# Residue changes at a nanobody interface with UbiE

The target is the ubiquinone/menaquinone biosynthesis C-methylase UbiE from Marininema (the sequence may be one domain of it).

Target sequence: MQLFNDHKALRNYMERRGRDDNPNKVLEGPVMSQLIGAVEGLDILDLGCGDAGVGRKMIQQGCRSYTGLEGAPRMAEKAREGLAGTRGQLVETDITEWDYPEDQFDLVISSLVFHYIEEMPQLLKKVYRTLKPGGRLIFSVEHPIVTSCFKGYGTEISQRHEDWRVDDYFYTGERVKHWLGNDVRIFHHTVEEWFLMVQKANFTVDSLRESCPEKRHFSSEKEYRRRMRVPLFLFLKGKK

Starting nanobody, numbered sequentially along the chain: EVQLVESGGGLVQAGGSLRLSCVASGITLGFFATAWYRQPPGNERDWVATIYNGLTNYADSVKGRFTVSRDNAKNTLYLQMNSLEPEDTATYYCWDEADRIWGQGTLVTVSS

In silico complex, binder last:
């Protein structure tokens, strides 16, 4: 089988594999795309860009510039590869430590990153400053229903029930999630706190969304129905 | 109607091998991470291995001896356990992150 003749088949395989194995494509991606809208001519900053797959699409869609920040060396290398041959820029840095330029971006996006940030109000001030007047911040986080309690997640079994455990919801702050063999610090905020934090950073909040599944993005009716049980992601859009 | 069912446990001599299976019904495995845990007699449940999006990770105590894999067509998670030691004696559970559910467990006993 010749690689050249199978170029389209390989691309379709990678797309299908990503959809099957990646909830970001069926739950997070569609809502983020709706909130972002058109990107033609925009200067875009992507906080915690991962492999920069979203950035590559935005460049193809005609954004004026794309800058991705990624702190994980292994992911930053994948982002450089993903942006190779494009005008996209990758900065390998902690998003809380980057020296943000003033008044430079039309759009700041961040997908599933902000719940790892301890000093979230300070980061939001930097984002506000780096946006042009009329610029927008659009981000997603793990939903407060998910981040409130990780008991029974990973290492301790207190139940064999299908129920989703929500506890300590109003005790905000640090949580520890055992994920892929590592303890990961997450900072739990209520839905109200996320909204008010964005407002307190001087944004007008003009959209709040939850990851309501859309049937058309699922290849399985069973999986669609499972996702209808619990909102996994929360989204906010702020305007400067 | 949603369940994870482990099988393949049993009694094995030290140095031997076993392959565990976890069959899912009512859900699709692999939407998020899926994992194996084990609970030794009289002890807490310990993480063993995880697979997510083609990436695998293992507890230090089982690296090089255990292999986690998934068969999407059969909606099944596997744990291949080689070079078993008496310390591997435990009830083994599979875990699905997407719905935060456990299987019923399958007992592995490794005799010296």
């Amino acid at each position: 089988m010749q690689l050249f003749n199978d170029h389209k088949a390989l691309r379709n395989y990678m797309e299908r594999r990503g959809r099957d194995d990646n909830p970001n494509k069926v739950l997070e991606g569609p809502v983020m795309s709706q909130l972002i809208g058109a990107v033609e001519g925009l200067d875009i900053l992507d906080l915690g860009c991962g492999d920069a797959g979203v950035g590559r699409k935005m460049i193809q869609q005609g954004c004026r510039s794309y800058t991705g920040l990624e702190g994980a060396p292994r992911m930053a290398e994948k982002a450089r590869e993903g942006l190779a041959g494009t005008r996209g820029q990758l900065v390998e840095t902690d998003i809380t430590e980057w020296d943000y330029p003033e008044d430079q971006f039309d759009l700041v996006i961040s997908s599933l990153v902000f719940h790892y940030i301890e000093e979230m109000p300070q980061l939001l001030k930097k984002v506000y400053r780096t946006l042009k007047p009329g610029g927008r911040l659009i981000f997603s986080v793990e939903h407060p229903i998910v981040t409130s309690c990780f008991k029974g997640y990973g290492t301790e079994i207190s139940q064999r029930h299908e129920d989703w455990r929500v506890d300590d919801y109003f005790y905000t702050g640090e949580r520890v999630k055992h994920w892929l063999g590592n303890d990961v610090r997450i900072f739990h905020h209520t839905v109200e706190e996320w909204f008010l934090m964005v407002q307190k950073a001087n944004f007008t909040v003009d959209s709040l969304r939850e990851s309501c599944p859309e049937k058309r993005h699922f290849s399985s009716e069973k999986e669609y129905r499972r996702r209808m049980r619990v909102p996994l992601f929360l989204f906010l859009k702020g305007k400067k | 109607e949603v369940q994870l069912v482990e099988s393949g446990g049993g009694l094995v001599q030290a140095g031997g091998s076993l392959r565990l299976s976890c069959v899912a019904s009512g859900i699709t495995l692999g939407f998020f991470a899926t994992a194996w845990y084990r609970q030794p007699p009289g002890n807490e449940r310990d993480w063993v291995a995880t697979i997510y999006n083609g990436l695998t990770n293992y507890a230090d105590s089982v690296k090089g001896r255990f292999t986690v894999s998934r068969d999407n067509a059969k909606n099944t998670l596997y744990l291949q356990m080689n070079s078993l030691e008496p310390e591997d004696t435990a009830t083994y559970y599979c875990w699905d992150e997407a719905d935060r559910i456990w299987g019923q467990g399958t007992l592995v006993t490794v005799s010296s």

The structures described here are computed models, and the binding outcomes are likewise estimated from predicted interfaces; none of this has been measured.

## CDR3 and CDR1: positions 97, 100 and 28

The first variant starts from the starting design, which serves as the initial running best, and carries E97A/R100D, both in CDR3. In the starting model, the binder's E97 hydrogen-bonds to and packs against Y153 and W179 of the target. The binder's R100 packs on Y153 and W164, and its side chain hydrogen-bonds to the backbone of V146 and C149. The pair is predicted to impair binding strongly, and the running best is unchanged. The model gives no reliable placement for either new residue. Alanine removes the acid at 97 and aspartate reverses the charge at 100, so either loss could contribute, and this variant cannot separate them.

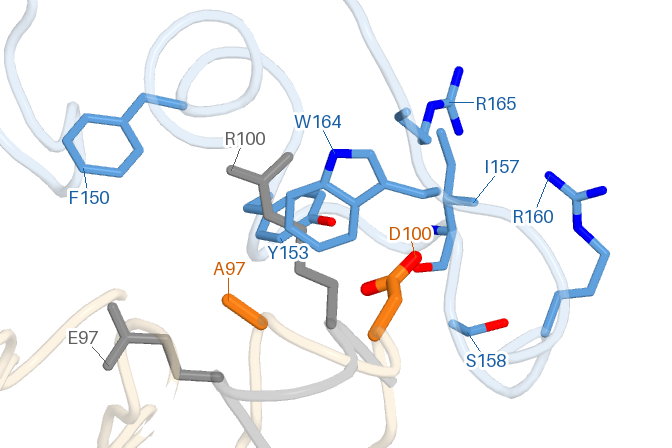
Close-up of E97A/R100D, with the old side chains in gray, the new ones in orange and target residues including Y153, W164 and R165 in blue. Only one of the repeated predictions is pictured each time, with dashes for its possible hydrogen bonds; only those that persist from model to model count as bonds in the text.

The next variant has one mutation, T28Y, in CDR1. T28 of the binder makes only marginal contact with the target's E223, on a helix. Binding is predicted to be impaired, and the mutation is not kept. Y28 has no dependable modelled position, so the contacts do not explain the result; the bulk of the tyrosine ring may be hard to accommodate here.

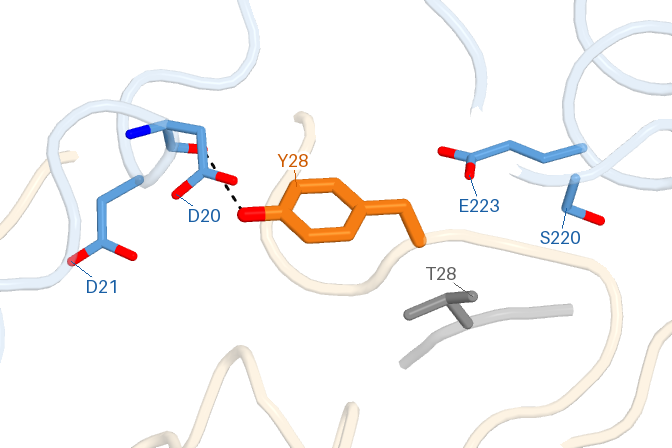
Close-up of T28Y beside target residues D20, D21, S220 and E223.

## CDR2 and CDR3: positions 57, 99 and 97

N57F/D99Y changes one residue in each of two loops. In the running best, the side chain of N57 hydrogen-bonds to the backbone of the target's L180. D99 packs on the target's R226 and forms salt bridges with R226, R227 and R229. This variant is predicted to impair binding strongly, so neither mutation is carried forward. No trustworthy contacts are modelled for F57 or Y99. Phenylalanine cannot form a side-chain hydrogen bond and tyrosine lacks aspartate's negative charge, so both positions probably lose a suitable partner, in proportions that remain unknown.

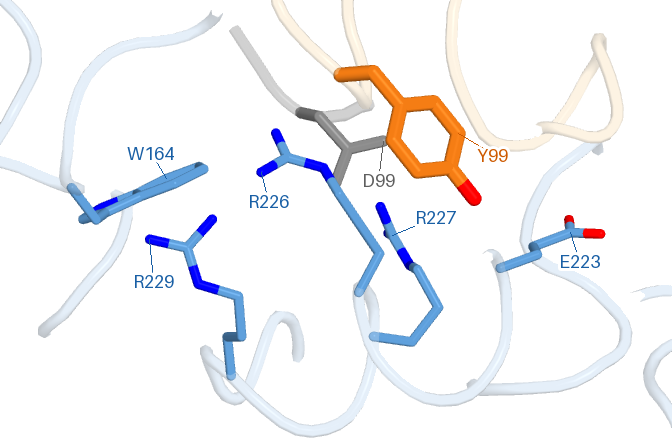
Close-up of D99Y with target residues W164, E223, R226, R227 and R229.

E97L tests position 97 by itself. The residue it replaces hydrogen-bonds to the target's Y153 and W179 and packs on both. The mutation is predicted to impair binding strongly, and E97 stays. The placement of L97 is too uncertain to read contacts from. Leucine is nonpolar and cannot replace the acid's hydrogen bonds, which is a plausible reason for the loss.

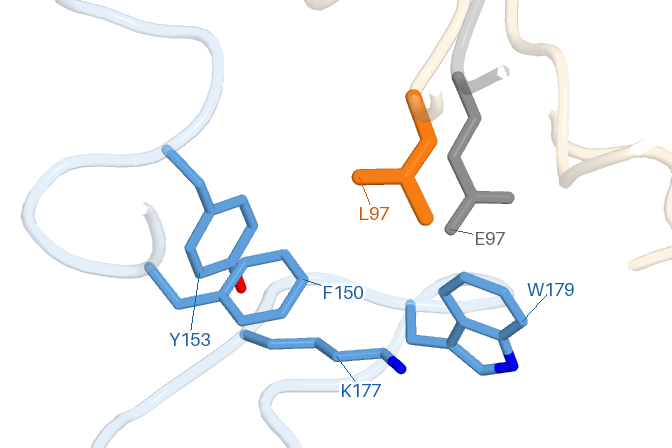
Close-up of E97L with target residues F150, Y153, K177 and W179.

## CDR1 and CDR2: positions 28, 55 and 26

T28L returns to the CDR1 position that sits lightly against the target's E223. It is predicted to improve binding strongly and becomes the new running best. L28 now packs on the target's F218 and E223, and the whole binder shifts in the model. F31 gains contact with the target's L232, and F32 with E142 and V146, while a hydrogen bond from the backbone of A98 to R227 disappears. A nonpolar side chain next to F218 may favor this arrangement.

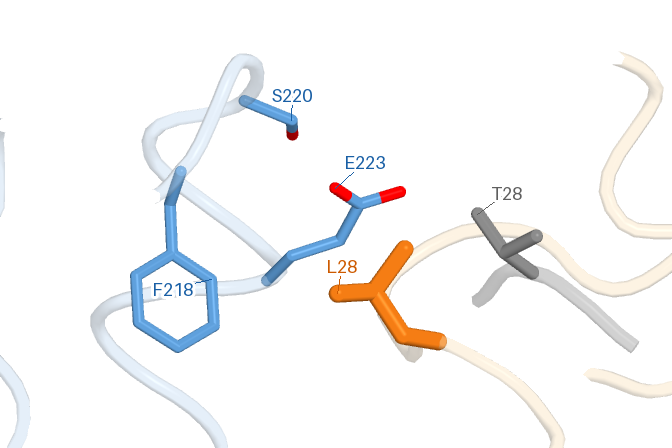
Close-up of T28L with target residues F218, S220 and E223.

L55R is made on that design, in CDR2. L55 of the binder packs on F4 and M75 of the target. The change is predicted to improve binding, and R55 is carried forward. The arginine forms a salt bridge with the target's E70, on a strand, and still packs on M75. Around the target's W179, T50 gains a side-chain hydrogen bond to the backbone and W95 and E97 gain packing, while A33 and Y52 lose theirs; W47 also leaves L180. The new pairing of opposite charges is the likeliest source of the gain.

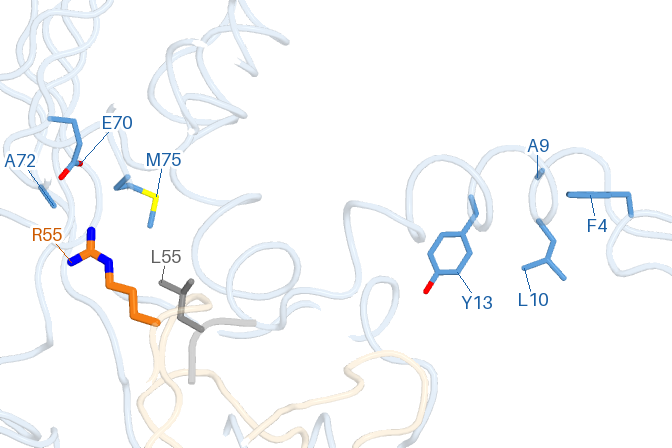
Close-up of L55R with target residues including F4, E70 and M75.

G26E/R55I combines a CDR1 and a CDR2 mutation. G26 lies at the edge of contact with the target's K222, E223 and R226, whereas R55 holds the salt bridge to E70 and packs on M75. Together the mutations are predicted to impair binding, and the running best stands. E26 does gain a salt bridge with the target's K222, and I55 packs on A9 and Y13. W47 regains L180 and the R100 side chain hydrogen-bonds to the backbone of C149, but a backbone hydrogen bond from D99 to R226 is lost. Losing the charge pair with E70 may outweigh these gains, though the effects of the two mutations are not separated.

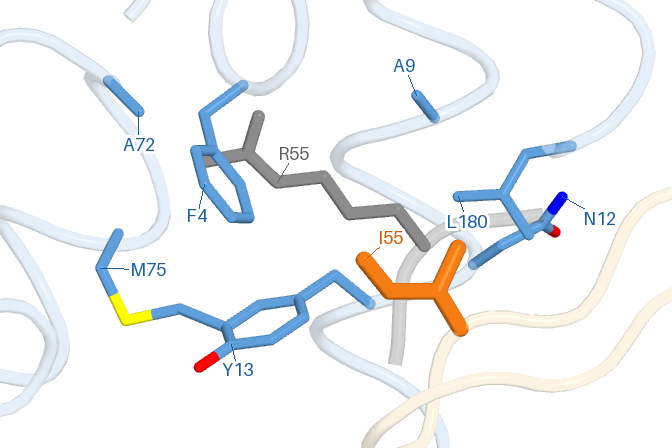
Close-up of R55I with target residues including A9, Y13, A72 and M75.

## CDR1 and CDR3: positions 31 and 100

F31P/R100Q alters both loops. F31 of the binder packs on the target's P23, N24, V26, L27, R227 and L232, and its backbone hydrogen-bonds to N24. R100 packs on Y153 and W164, with a backbone hydrogen bond to S158. The variant is predicted to impair binding strongly and is set aside. Neither replacement is placed reliably. Proline is smaller than phenylalanine and restricts the backbone, which may disturb this contact, but the change at 100 could matter as much.

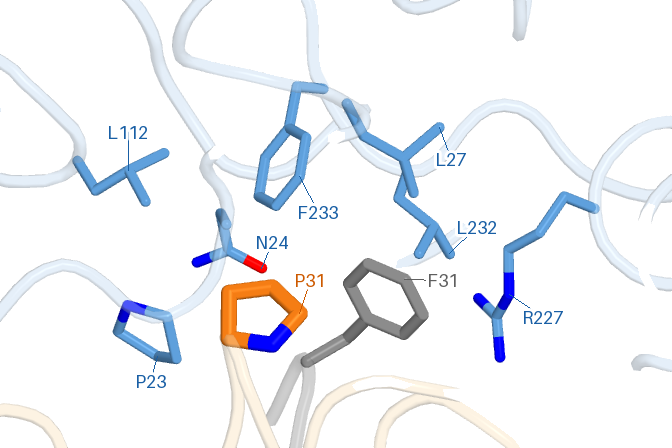
Close-up of F31P with target residues including P23, N24, L27 and L232.

R100Q is then tried alone in the same background, where R100 has the contacts just described. By itself it is predicted to impair binding strongly, and R100 is retained. Q100 keeps only its packing on the target's W164. Elsewhere, Y37 loses its packing on G154 and its side-chain hydrogen bond to that residue's backbone, and N72 loses D21. Glutamine is shorter and uncharged, so it may reach less of the surface in this background.

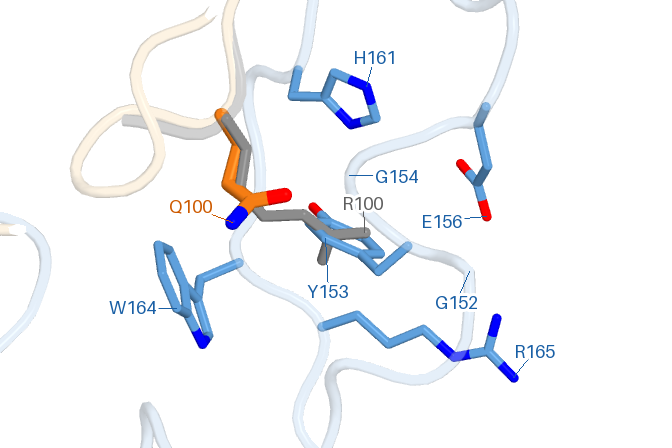
Close-up of R100Q with target residues including Y153, G154 and W164.

## The CDR1 tip: positions 28, 31 and 32

F31S/F32H replaces two neighboring aromatic residues. F31 covers the target's P23, N24, V26, L27, R227 and L232 and has its backbone hydrogen bond to N24; F32 packs on E142, V146, L232 and F233. The pair is predicted to impair binding strongly, and both phenylalanines remain. The model does not settle where S31 and H32 go. Both are more polar than phenylalanine, a poor match for a surface containing V26, L27, V146, L232 and F233, but the separate contributions are unknown.

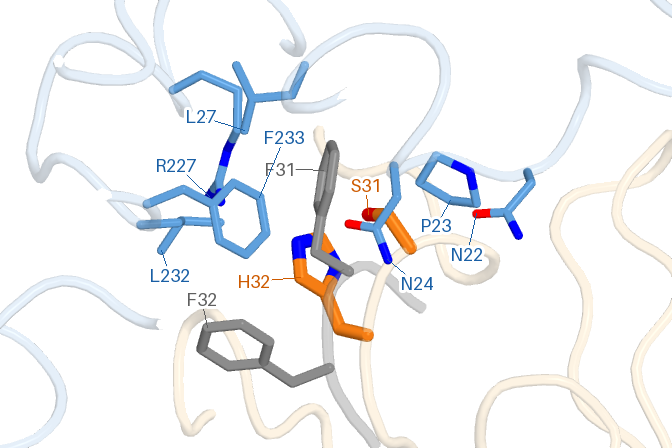
Close-up of F31S/F32H, laid onto the earlier design's pose, with target residues including P23, L27, L232 and F233.

L28T removes the leucine that packs on the target's F218 and E223. Alone, it is predicted to impair binding strongly, and L28 stays in the running best. T28 packs on P23 and its side chain hydrogen-bonds to E223. Y37 and T50 gain packing on W179, while F31 loses its backbone hydrogen bond to N24 and R55 its packing on M75. In this background, the polar contact apparently does not make up for the lost nonpolar one.

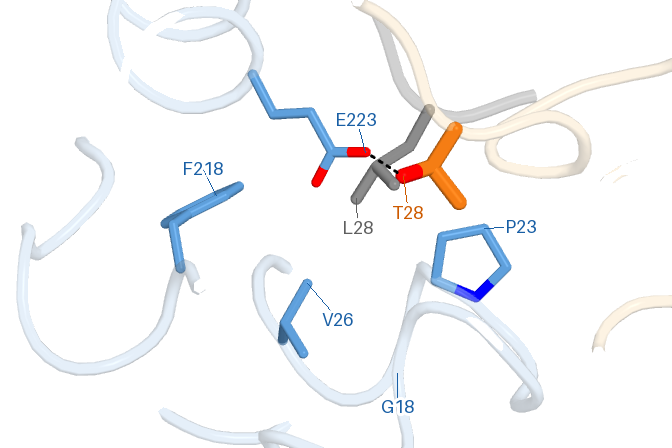
Close-up of L28T with target residues including P23, F218 and E223.

L28T/F32L repeats that mutation and adds one at F32, which packs on the target's E142, V146, L232 and F233. The pair is predicted to improve binding, and both mutations are carried forward. T28 hydrogen-bonds to E223, and L32 still packs on E142, L232 and F233. Y37 and T50 gain W179 and W47 gains L180, while Y37 gives up G154 and T50 gives up L180. Since L28T alone does poorly in the same background, the gain depends on F32L being present, though F32L is not tested alone. Leucine may suit this spot by being smaller yet still nonpolar.

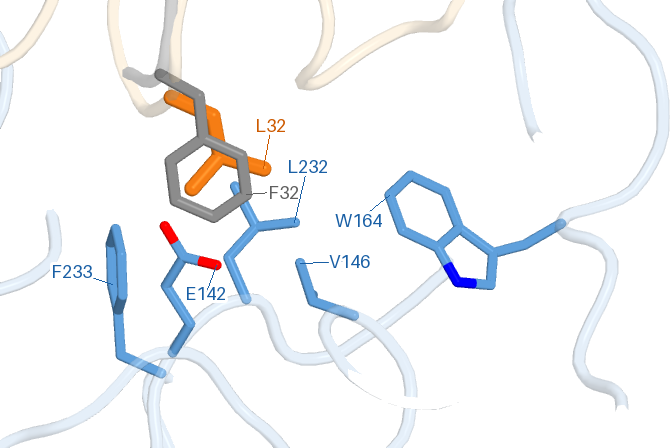
Close-up of F32L with target residues E142, V146, W164, L232 and F233.

## CDR1, CDR2 and CDR3: positions 31, 100, 55, 30 and 101

F31L/R100Q is made on the design with T28 and L32. There F31 packs on the target's P23, N24, V26, L27, F218, R227 and L232 and keeps its backbone hydrogen bond to N24. R100 packs on Y153, G154 and W164, and its side chain hydrogen-bonds to Y153 and to the backbone of R165. The variant is predicted to improve binding and becomes the running best. L31 preserves the hydrogen bond to N24 and packs on N24, L27, R227 and L232; Q100 packs on Y153 and W164. I27 loses R226 and W102 loses T155. With fewer contacts overall, the model does not explain the gain, although leucine does keep position 31 nonpolar. R100Q impairs predicted binding in the earlier background, so its effect may depend on its surroundings.

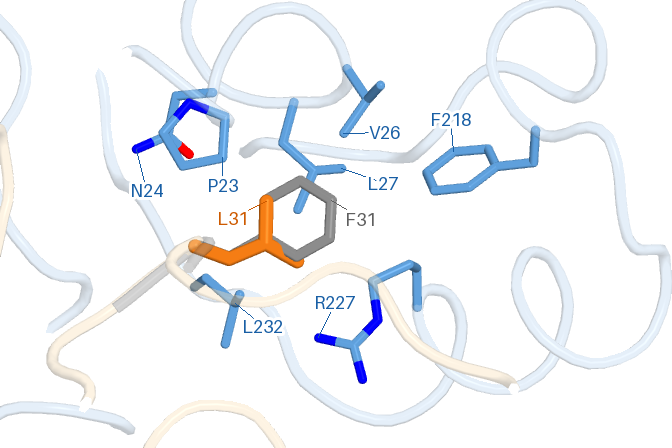
Close-up of F31L with target residues including N24, L27, R227 and L232.

R55L/Q100R reverses two earlier changes. In the running best, R55 forms the salt bridge with the target's E70, and Q100 packs on Y153 and W164. The double mutation is predicted to impair binding, so R55 and Q100 stay. L55 has only slight contact with A72 and M75, and R100 packs on G154 and W164. Y52 gains L180 and D99 a backbone hydrogen bond to R226, while L32 loses L232. The missing charge pair at 55 is a reasonable suspect, but the change at 100 is not isolated.

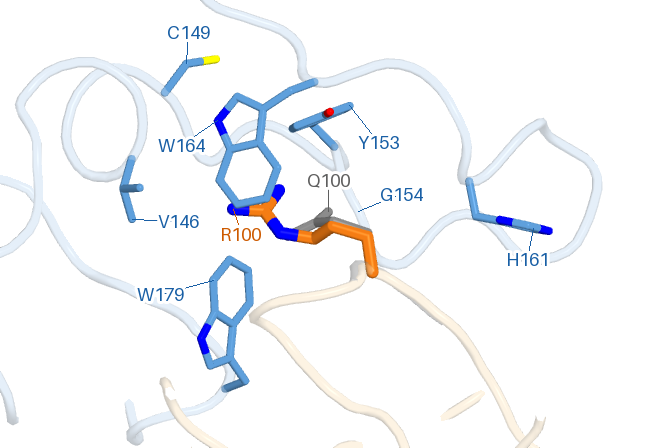
Close-up of Q100R with target residues including Y153, G154 and W164.

G30L/I101S pairs a CDR1 mutation with one in CDR3. G30 only grazes the target's P23 and N24, and I101 has no steady contact with the target. Even so, the variant is predicted to impair binding strongly and is not adopted. With no reliable placement for either new residue, contacts cannot explain the loss. Leucine's added bulk at 30 may be one factor.

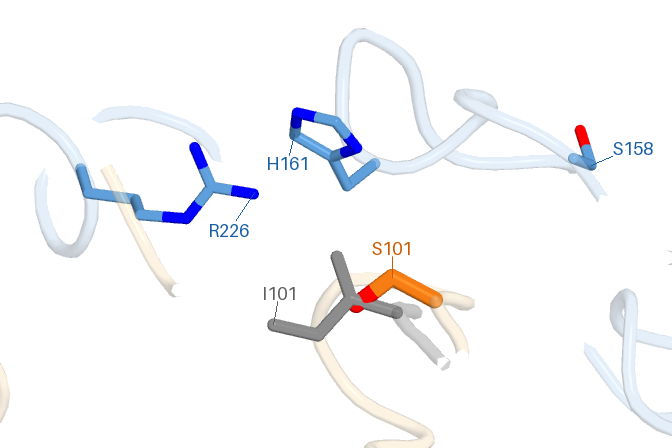
Close-up of I101S, laid onto the earlier design's pose, with target residues S158, H161 and R226.

The overall best is therefore the F31L/R100Q design, which differs from the start by F31L, F32L, L55R and R100Q and is predicted to bind far better than it.

Final sequence: EVQLVESGGGLVQAGGSLRLSCVASGITLGLLATAWYRQPPGNERDWVATIYNGRTNYADSVKGRFTVSRDNAKNTLYLQMNSLEPEDTATYYCWDEADQIWGQGTLVTVSS

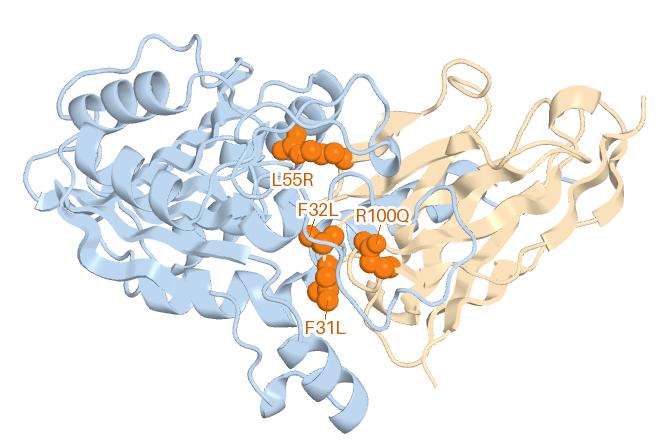
The whole final complex, with the target in pale blue, the binder in pale orange and the side chains that differ from the start as orange spheres.

## What this target wants from a binder

The predictions favor nonpolar side chains at 31 and 32, facing the target's L27, L232 and F233. Leucine serves at both in the final design, while the polar pair S31/H32 does poorly. Position 28 depends on context: leucine is favored beside F32, threonine works once L32 is present, and tyrosine fails in the starting background.

At 55, arginine is the favored choice, paired with the target's E70; both variants that replace it lose ground, though each carries a second mutation. An acid at 97 is the clearest requirement, since leucine alone is strongly unfavorable. In the final model E97 hydrogen-bonds to W179 and forms a salt bridge with K177, despite lying near the like-charged E142. D99 suits the basic patch of R226 and R227, and N57 bonds to L180 and D183, but these two were only changed together.

At 100, the better residue appears to depend on the rest of the interface, so it is best retested whenever CDR1 changes. The predictions argue against removing the acid at 97, placing polar residues together at 31 and 32, or giving up the charge at 55 without a replacement for its partner. They also advise caution at 30 and 101, where slight contact with the target does not mean a change is harmless.